# Mutations at the interface of a minibinder with a Streptomyces anti-sigma factor antagonist

The site on this Streptomyces anti-sigma factor antagonist posed a problem of mixed chemistry. Its helices and a connecting loop presented leucine, methionine and valine side chains alongside polar and charged groups. A binder had to displace water from this surface without leaving hydrogen-bonding groups buried and unpaired.

Target sequence: MSTNDEQGWLRVTQTCRSGVTVITVRGEIDHDTAGPLRLALSAAGDEAVPRVVVDLSGVTFMDSSGLNTFLTAYARFSEAGGWLRLAGPQGSPLRTLRLLGMATVLRCSATVDEALAE

Starting minibinder, 64 residues: MKYNARIVVRKRFRRGGEEYEIVMTLELEEVPLDFVVEVVRAIIEQAKRQRPDEAEIVVRIRRA

Computed backbone of the complex, before any changes:
């Protein structure tokens, strides 16, 4: 989607906790907004052994483009000996994850602290 | 070897004389073939639990 005045939005921030990259996402994840998230995951994957938690607790909508993004990153990080975990999906993101059974492929926890403890 | 995969899932449900359909498309890029299989397996297992009246899964795989 165009960047003009009418859009859904996504904000992505990150920090590091005990060698784990925590990517916090707020807003709506769809085809038009997912660019910043893809960039953050791409950059995290440049680590030799990427260990990443994505905090979805602030995400109010997610479609299949979000699933694609996470599945692709999951495969890449796993191949490098690292991992990707999702924290706090609820509402639309949780329904989308469950619709195709992807919650059994993508490791989901209720909170970031729980994802980090595993 | 890495692959690109497109997976289209259609599930049809008949409830109370009405029909509705759920359609989802997944696009996996630069993934191992074993991962594509893992994703498809999870889709089938979820479909078994949801018990649609009809389900179609179409997978197109190409070398990346």
């Amino acid at each position: 989607m165009s960047t003009n005045d009418e859009q859904g939005w996504l904000r992505v921030t990150q920090t590091c906790r005990s060698g784990v990259t925590v990517i916090t996402v707020r807003g709506e994840i769809d085809h038009d907004t997912a660019g910043p998230l893809r960039l953050a995951l791409s950059a995290a994957g440049d680590e030799a052994v990427p260990r990443v938690v994505v905090d979805l607790s602030g995400v109010t909508f997610m479609d299949s483009s979000g699933l694609n993004t996470f599945l692709t990153a999951y495969a890449r990080f796993s191949e490098a000996g690292g991992w990707l975990r999702l924290a706090g999906p609820q509402g639309s993101p949780l329904r989308t994850l469950r619709l195709l059974g992807m919650a059994t492929v993508l490791r989901c926890s209720a909170t970031v602290d729980e994802a980090l403890a595993e | 070897m890495k692959y690109n995969a497109r997976i289209v899932v259609r599930k049809r449900f008949r409830r109370g004389g009405e029909e509705y359909e759920i359609v989802m498309t997944l696009e996996l890029e630069e993934v191992p073939l074993d991962f594509v299989v893992e994703v498809v397996r999870a889709i089938i297992e979820q479909a078994k639990r949801q018990r649609p009246d009809e389900a179609e899964i179409v997978v197109r795989i190409r070398r990346a």

Every structure, gain, loss and neutral result described here was estimated by computation, and none was measured. Each step introduced two mutations into the baseline, the best design up to that point. Mutations were always in the binder, and all residues cited from S64 upward belong to the target.

## The surface around target L71

Step 1 combined L26Y and I43V. L26, on strand 2, lay against target L67, L71 and L100, while I43, on helix 1, grazed L100 and M102. The result was a large predicted loss, and the variant could not be placed reliably on the target. Tyrosine may have been too bulky and polar for the space among the leucines, although shortening I43 could also have contributed.

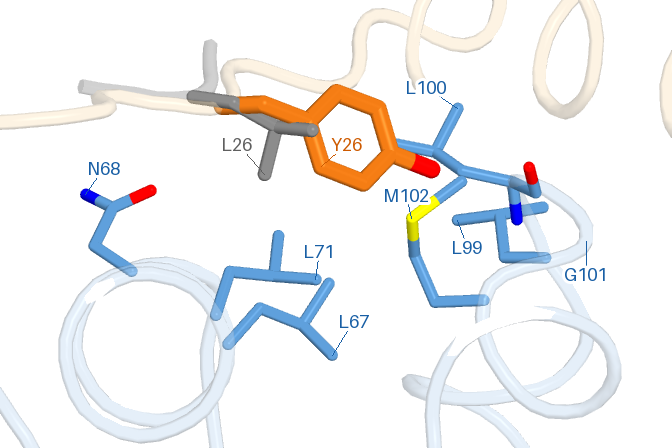
L26Y laid onto the earlier pose near target L67, L71 and L100, with the old side chain gray, the new one orange and target residues blue. Dashes in these pictures mark polar contacts in a single prediction; the text counts only contacts that most of the models share.

Step 2 introduced K11Y and F35E. K11, on strand 1, hydrogen-bonded to the backbone of target L99, and F35, on helix 1, covered L71, Y74, A75 and V105. A large predicted loss followed, with no dependable model of the complex. Placing a carboxylate on that mostly nonpolar patch was a plausible cause, though its effect was not separated from that of K11Y.

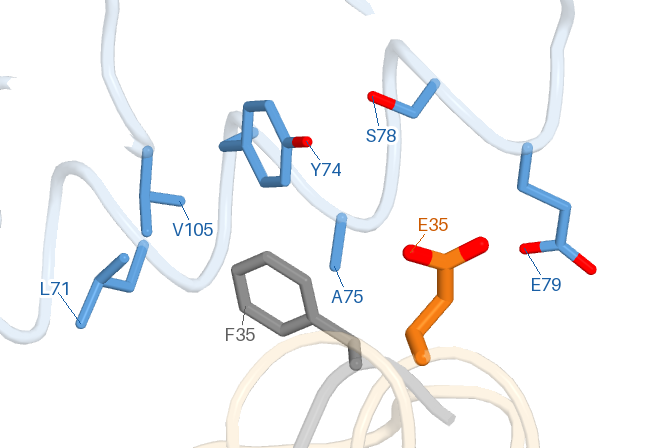
F35E with target L71, Y74, A75 and V105.

In step 3, K2F replaced a loop lysine that formed a salt bridge with target E79, and L26D replaced the leucine facing L67, L71 and L100. The predicted loss was large, and the binding arrangement became uncertain. Aspartate is costly to strip of water and probably suited the leucine cluster poorly; phenylalanine also could not preserve the salt bridge.

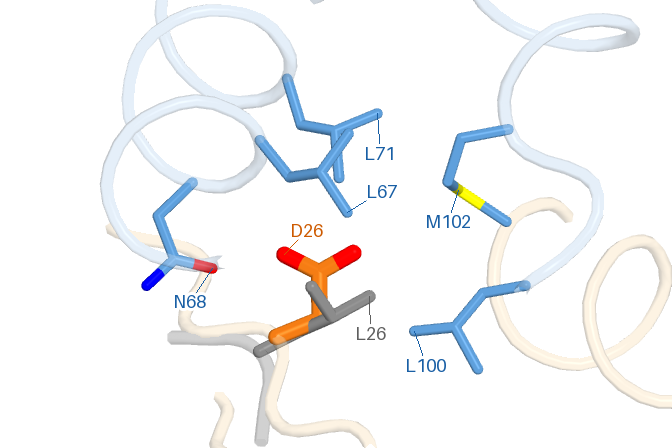
L26D laid onto the earlier pose beside target L67, L71 and L100.

Step 4 paired L28K, at a strand 2 residue resting on target L71, with E38L, at a helix 1 residue just reaching V105. This gave a large predicted loss. No reliable complex emerged, but a charge next to L71 may have disrupted nonpolar packing. The starting design remained the baseline.

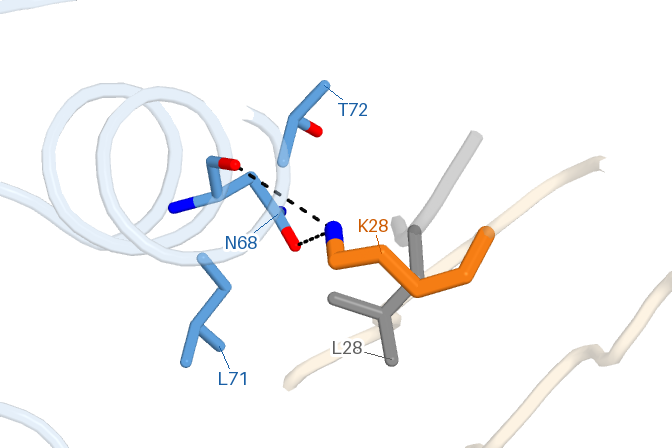
L28K near target N68, L71 and T72.

## Strand 2 and the flank of helix 1

Step 5 made I22L and E29H on strand 2, where I22 contacted target L99 and E29 brushed T72. The prediction was essentially unchanged, and the baseline stood. L22 met L99 more lightly, while H29 stayed in marginal contact with T72, suggesting some latitude at both positions.

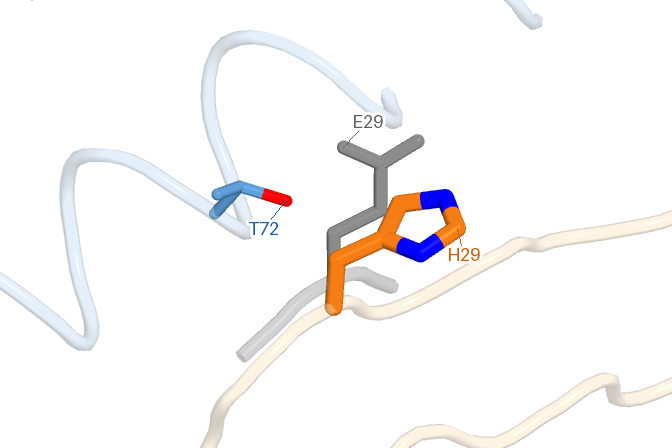
E29H beside target T72.

Step 6 combined K2H and Q46N. K2 paired with target E79, while Q46, on helix 1, hydrogen-bonded to the R98 backbone and lay over L100 and G101. The pair produced a predicted gain and entered the baseline. H2 leaned on E79 and hydrogen-bonded to it; N46 kept the L100 and G101 contacts without the R98 bond. The histidine ring may have fitted E79 better than a flexible lysine, but neither mutation was tested alone.

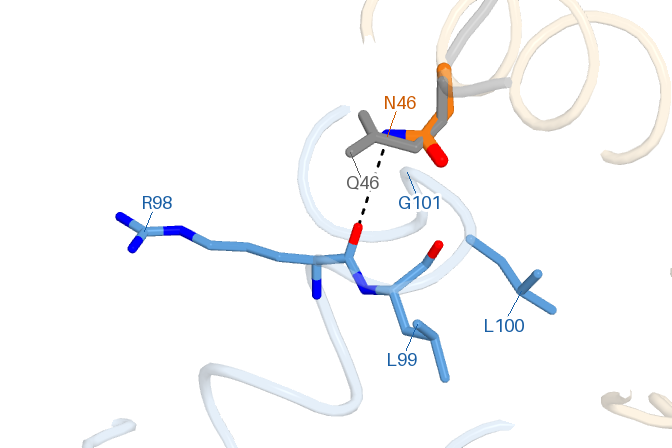
Q46N with target R98, L99, L100 and G101.

In step 7, M24W enlarged a strand 2 residue touching target S64, L67, L99 and L100, and F35Y added a hydroxyl to the ring over L71, Y74, A75 and V105. The outcome was a large predicted loss. W24 exchanged the L67 contact for T96, while Y35 retained its neighbors and hydrogen-bonded to the L71 backbone. The rigid indole may have fitted poorly, or burying the hydroxyl may have cost more than its bond returned.

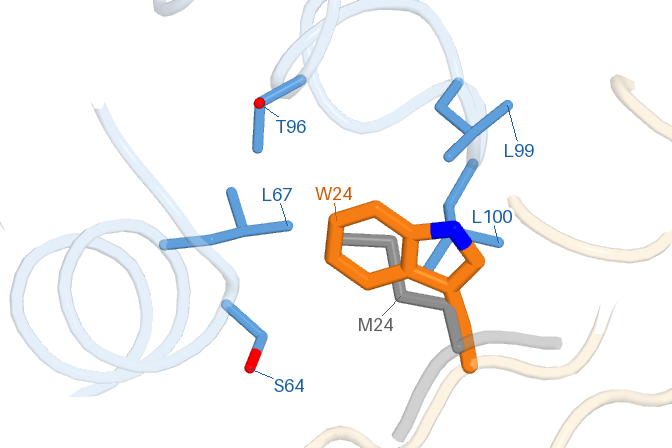
M24W among target S64, L67, T96, L99 and L100.

Step 8 applied N46Q and Q50E to helix 1. N46 lay over target L100 and G101, and Q50 skimmed R98 and L99. The predicted effect was neutral, so neither was kept. Q46 held the same contacts, E50 grazed only L99, and binder T25 gained a backbone hydrogen bond to target S64. Either amide seemed able to cover the target loop from position 46.

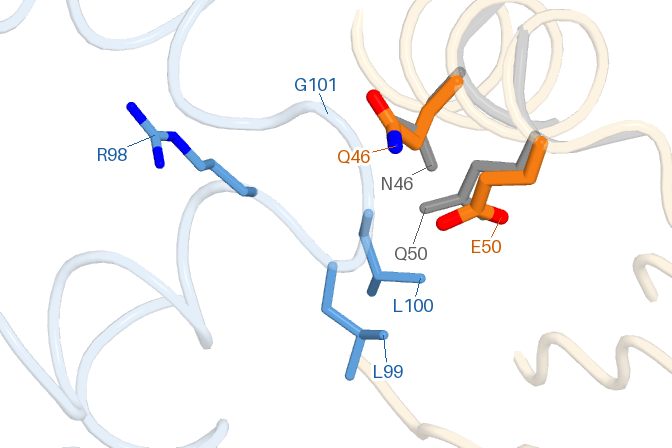
N46Q and Q50E alongside target R98, L99, L100 and G101.

Step 9 introduced E38R and A47I, also on helix 1. E38 lightly touched target Y74 and V105, and A47 had no persistent target contact. A predicted gain made this variant the baseline. R38 lay against Y74 and hydrogen-bonded to it, whereas I47 still lacked a steady contact. The benefit could have come from the Y74 interaction or from an effect of isoleucine within the binder itself.

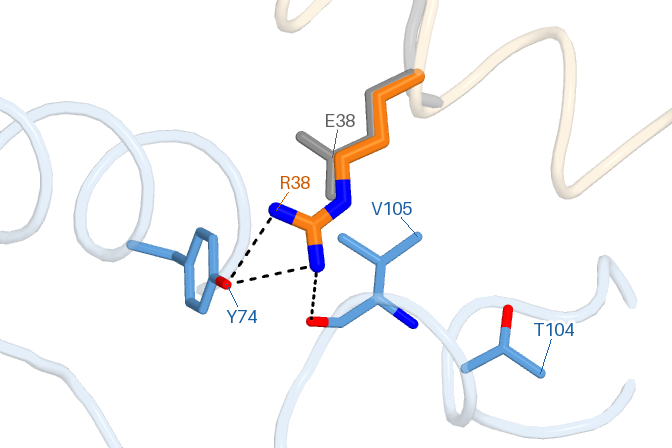
E38R near target Y74, T104 and V105.

## The surface around target L99 and L100

Step 10 made M24L and E27P on strand 2. M24 contacted target S64, L99 and L100, and the E27 backbone hydrogen-bonded to N68. Together they caused a large predicted loss. L24 no longer reached S64, binder I22 left L99, and the N68 bond gave way to simple contact from P27 and L26. Proline lacks a backbone NH and tends to distort strands, making it a likely contributor, although L24 could not be excluded.

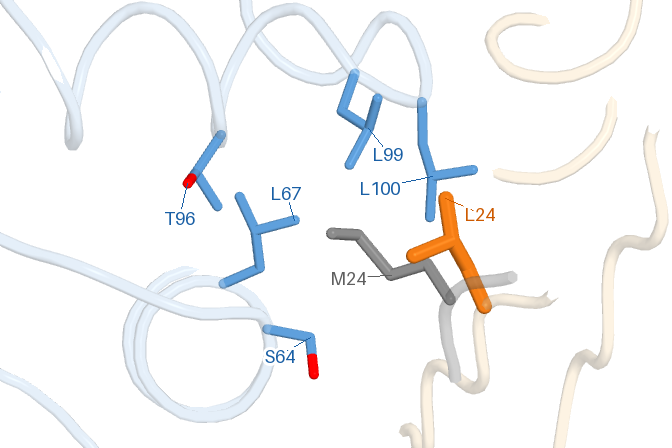
M24L with target S64, L99 and L100.

Step 11 paired P32R, at a loop residue resting against target E79, with I43L, at the fringe of L100 and M102. There was a predicted loss. Yet R32 added a salt bridge to E79, and L43 engaged L100 and M102 more fully, so the contacts did not explain the result. Removing the loop proline or reshaping residue 43 may have unsettled the binder's own fold.

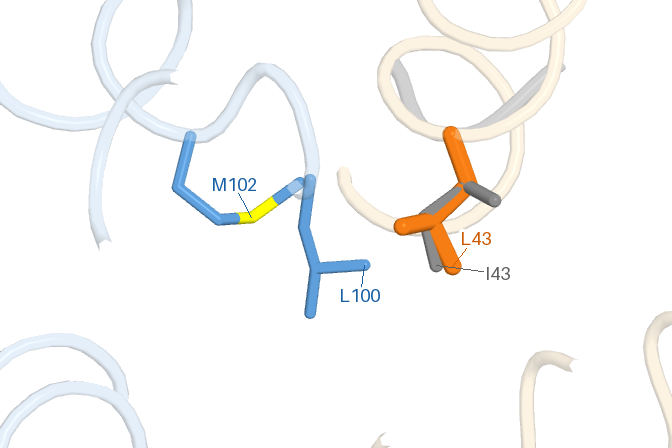
I43L beside target L100 and M102.

In step 12, K11M replaced the lysine bonded to the target L99 backbone, and M24E replaced the methionine against S64, L99 and L100. This yielded a predicted gain, and both were carried forward. M11 only brushed L99, while E24 still lay on L99 and L100. Binder Q50 gained a hydrogen bond to the L99 backbone, and N46 lost one to the R98 backbone that the preceding baseline had shown. Glutamate's methylenes may have covered the leucines with its charge left in water, but the gain could not be assigned to either mutation.

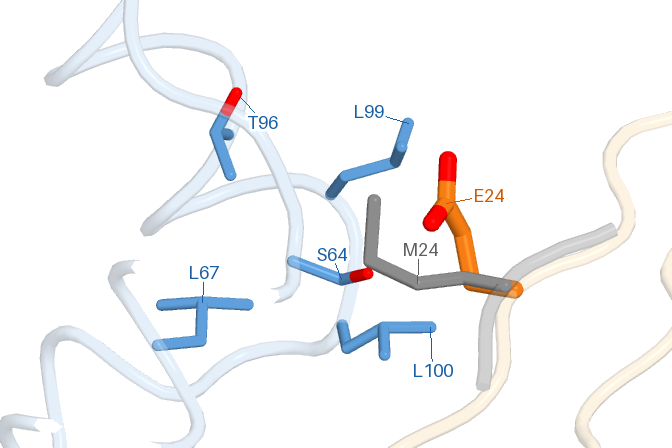
M24E near target S64, L99 and L100.

Step 13 combined E27D and N46Q. E27 bonded through its backbone to target N68; N46 now hydrogen-bonded to the L99 backbone while covering L100 and G101. Neither gain nor loss was predicted, leaving the baseline in place. D27 preserved the N68 bond, and Q46 moved its bond to the R98 backbone while touching L99, L100 and G101. The longer amide apparently traded one backbone partner for a comparable one.

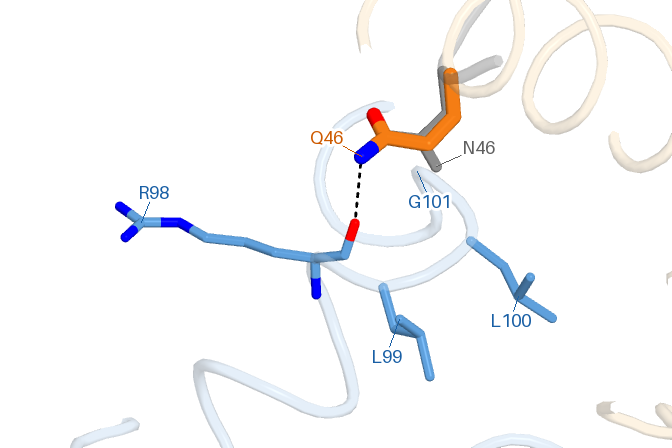
N46Q against target R98, L99, L100 and G101.

Step 14 reversed two charges with E24R and E27K. E24 rested on target L99 and L100, and E27 made the backbone bond to N68. The prediction stayed about level, and the variant was not adopted. R24 and K27 reproduced those contacts, suggesting that a flexible aliphatic stem at 24 and the main chain at 27 mattered more than the sign of the charge.

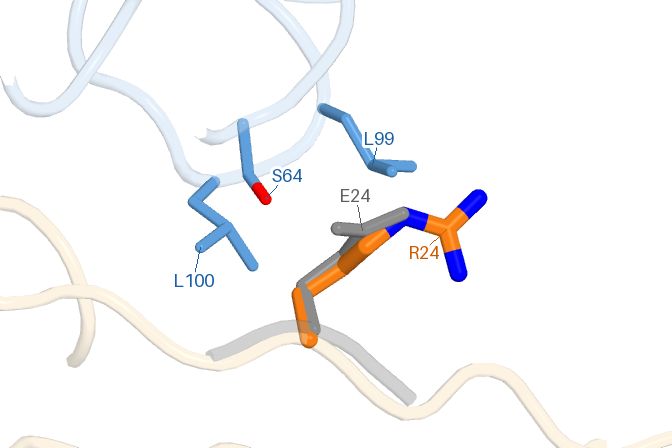
E24R with target S64, L99 and L100.

## The strand edge and the helix face

Step 15 joined E27D, at the backbone contact with target N68, to Q50L, at the glutamine bonded to the L99 backbone. No appreciable change was predicted, and the baseline was retained. D27 kept its bond, whereas L50 merely grazed L99. The Q50 hydrogen bond therefore appeared dispensable, perhaps because water could replace it.

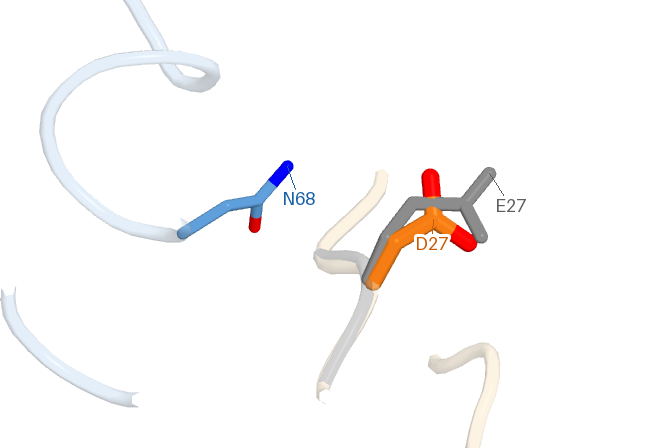
E27D beside target N68.

Step 16 introduced E27K and R49S. The E27 backbone bonded to target N68, and R49, on helix 1, made glancing contact with G101 and T104. The pair was neutral in the prediction and was not kept. K27 maintained the bond, while S49 had no lasting target contact, implying that the arginine had added little to the interface.

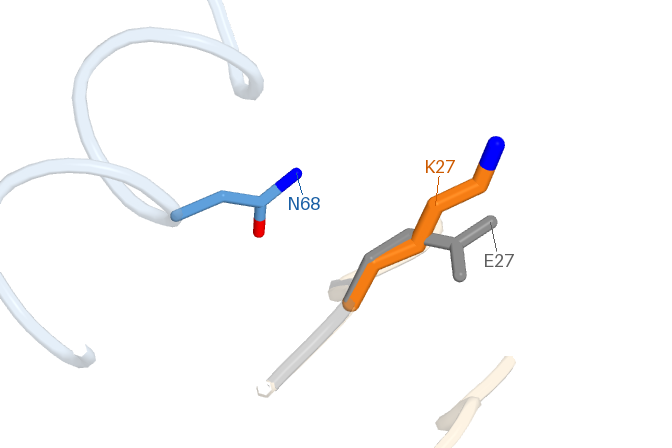
E27K beside target N68.

Step 17 made A42Y and R49N on helix 1. A42 sat just within reach of target L100, G101, M102, T104 and V105, and R49 skimmed G101 and T104. A large predicted loss resulted. Y42 pressed against T104 and V105, and N49 made no steady contact. Because serine had been tolerated at 49, the likelier cause was a bulky ring where the helix closely approached the target.

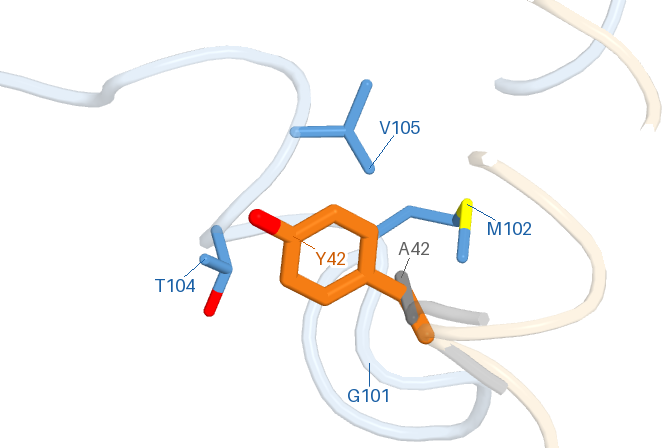
A42Y among target G101, M102, T104 and V105.

Step 18 restored two starting residues through R38E and N46Q. R38 touched and hydrogen-bonded to target Y74, while N46 bonded to the L99 backbone and covered L100 and G101. The predicted effect was negligible, and the baseline stood. E38 only brushed Y74 and V105, Q46 bonded to the R98 backbone, and binder Q50 lost its L99 bond. This suggested that the gains in steps 6 and 9 had not depended on N46 or R38 alone.

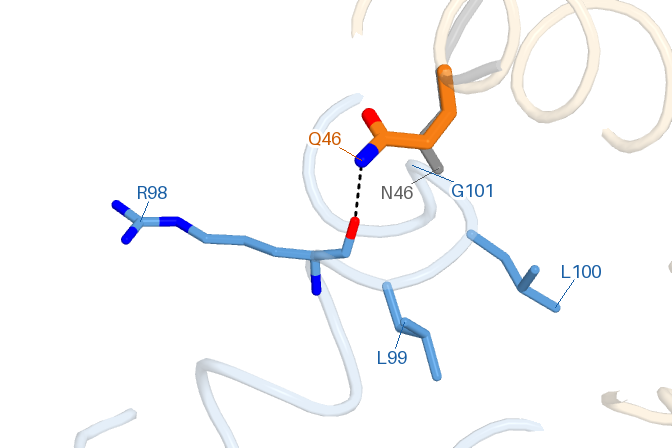
N46Q near target R98, L99, L100 and G101.

Step 19 paired L26V with E29R. L26 nestled among target L67, L71, L100 and M102, and the E29 backbone hydrogen-bonded to T72. The variant showed a predicted loss. R29 kept the backbone bond, but V26 made only faint contact with N68, L71 and L100. Valine, although nonpolar and well suited to strands, was probably too short to fill the space.

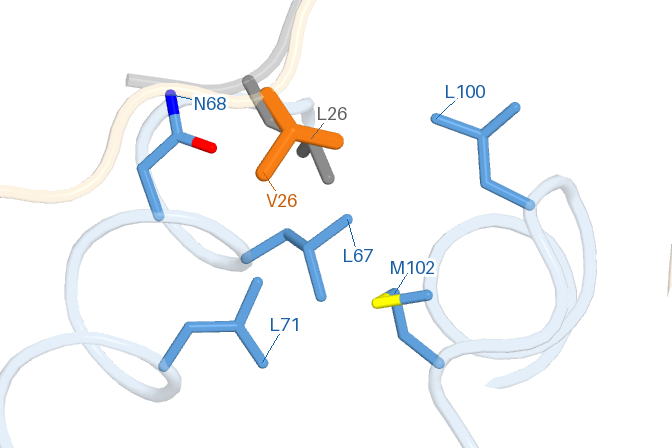
L26V among target L67, N68, L71, L100 and M102.

## The interface as a whole

The best design was the baseline set in step 12, which carried K2H, K11M, M24E, E38R, Q46N and A47I. It showed a large predicted gain over the start, and its interface was modelled with confidence.

Final sequence: MHYNARIVVRMRFRRGGEEYEIVETLELEEVPLDFVVRVVRAIIENIKRQRPDEAEIVVRIRRA

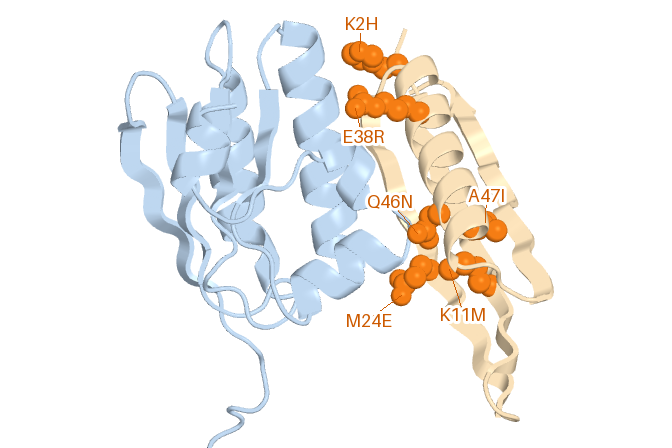
The final complex, with the target pale blue, the binder pale orange and side chains that differ from the start as orange spheres.

Because mutations came in pairs, preferences at single positions remained inferences. The predictions favored a closely fitted nonpolar center: leucine at binder position 26 against target L67, L71, L100 and M102, leucine at 28 against L71, and phenylalanine at 35 over L71, Y74, A75 and V105. Binder V9, V31 and V39 extended this surface but were never varied. Keeping a small residue at 42, isoleucine at 43 and proline at 32 was also favored.

Around that center, the predictions allowed more variety. Binder positions 27 and 29 bonded to target N68 and T72 through the backbone, and 27 accepted either charge. Position 24 suited a flexible side chain of either charge lying across L99 and L100, and 46 accepted either amide over L100 and G101. Histidine at 2, facing target E79, accompanied a gain, as did methionine at 11 and isoleucine at 47, while the side-chain hydrogen bonds from 38 and 50 appeared optional. The predictions disfavored charge at 26, 28 or 35, a larger or smaller replacement for L26, bulky rings at 24 or 42, and proline at 27, with tyrosine at 35 and leucine at 24 also suspect.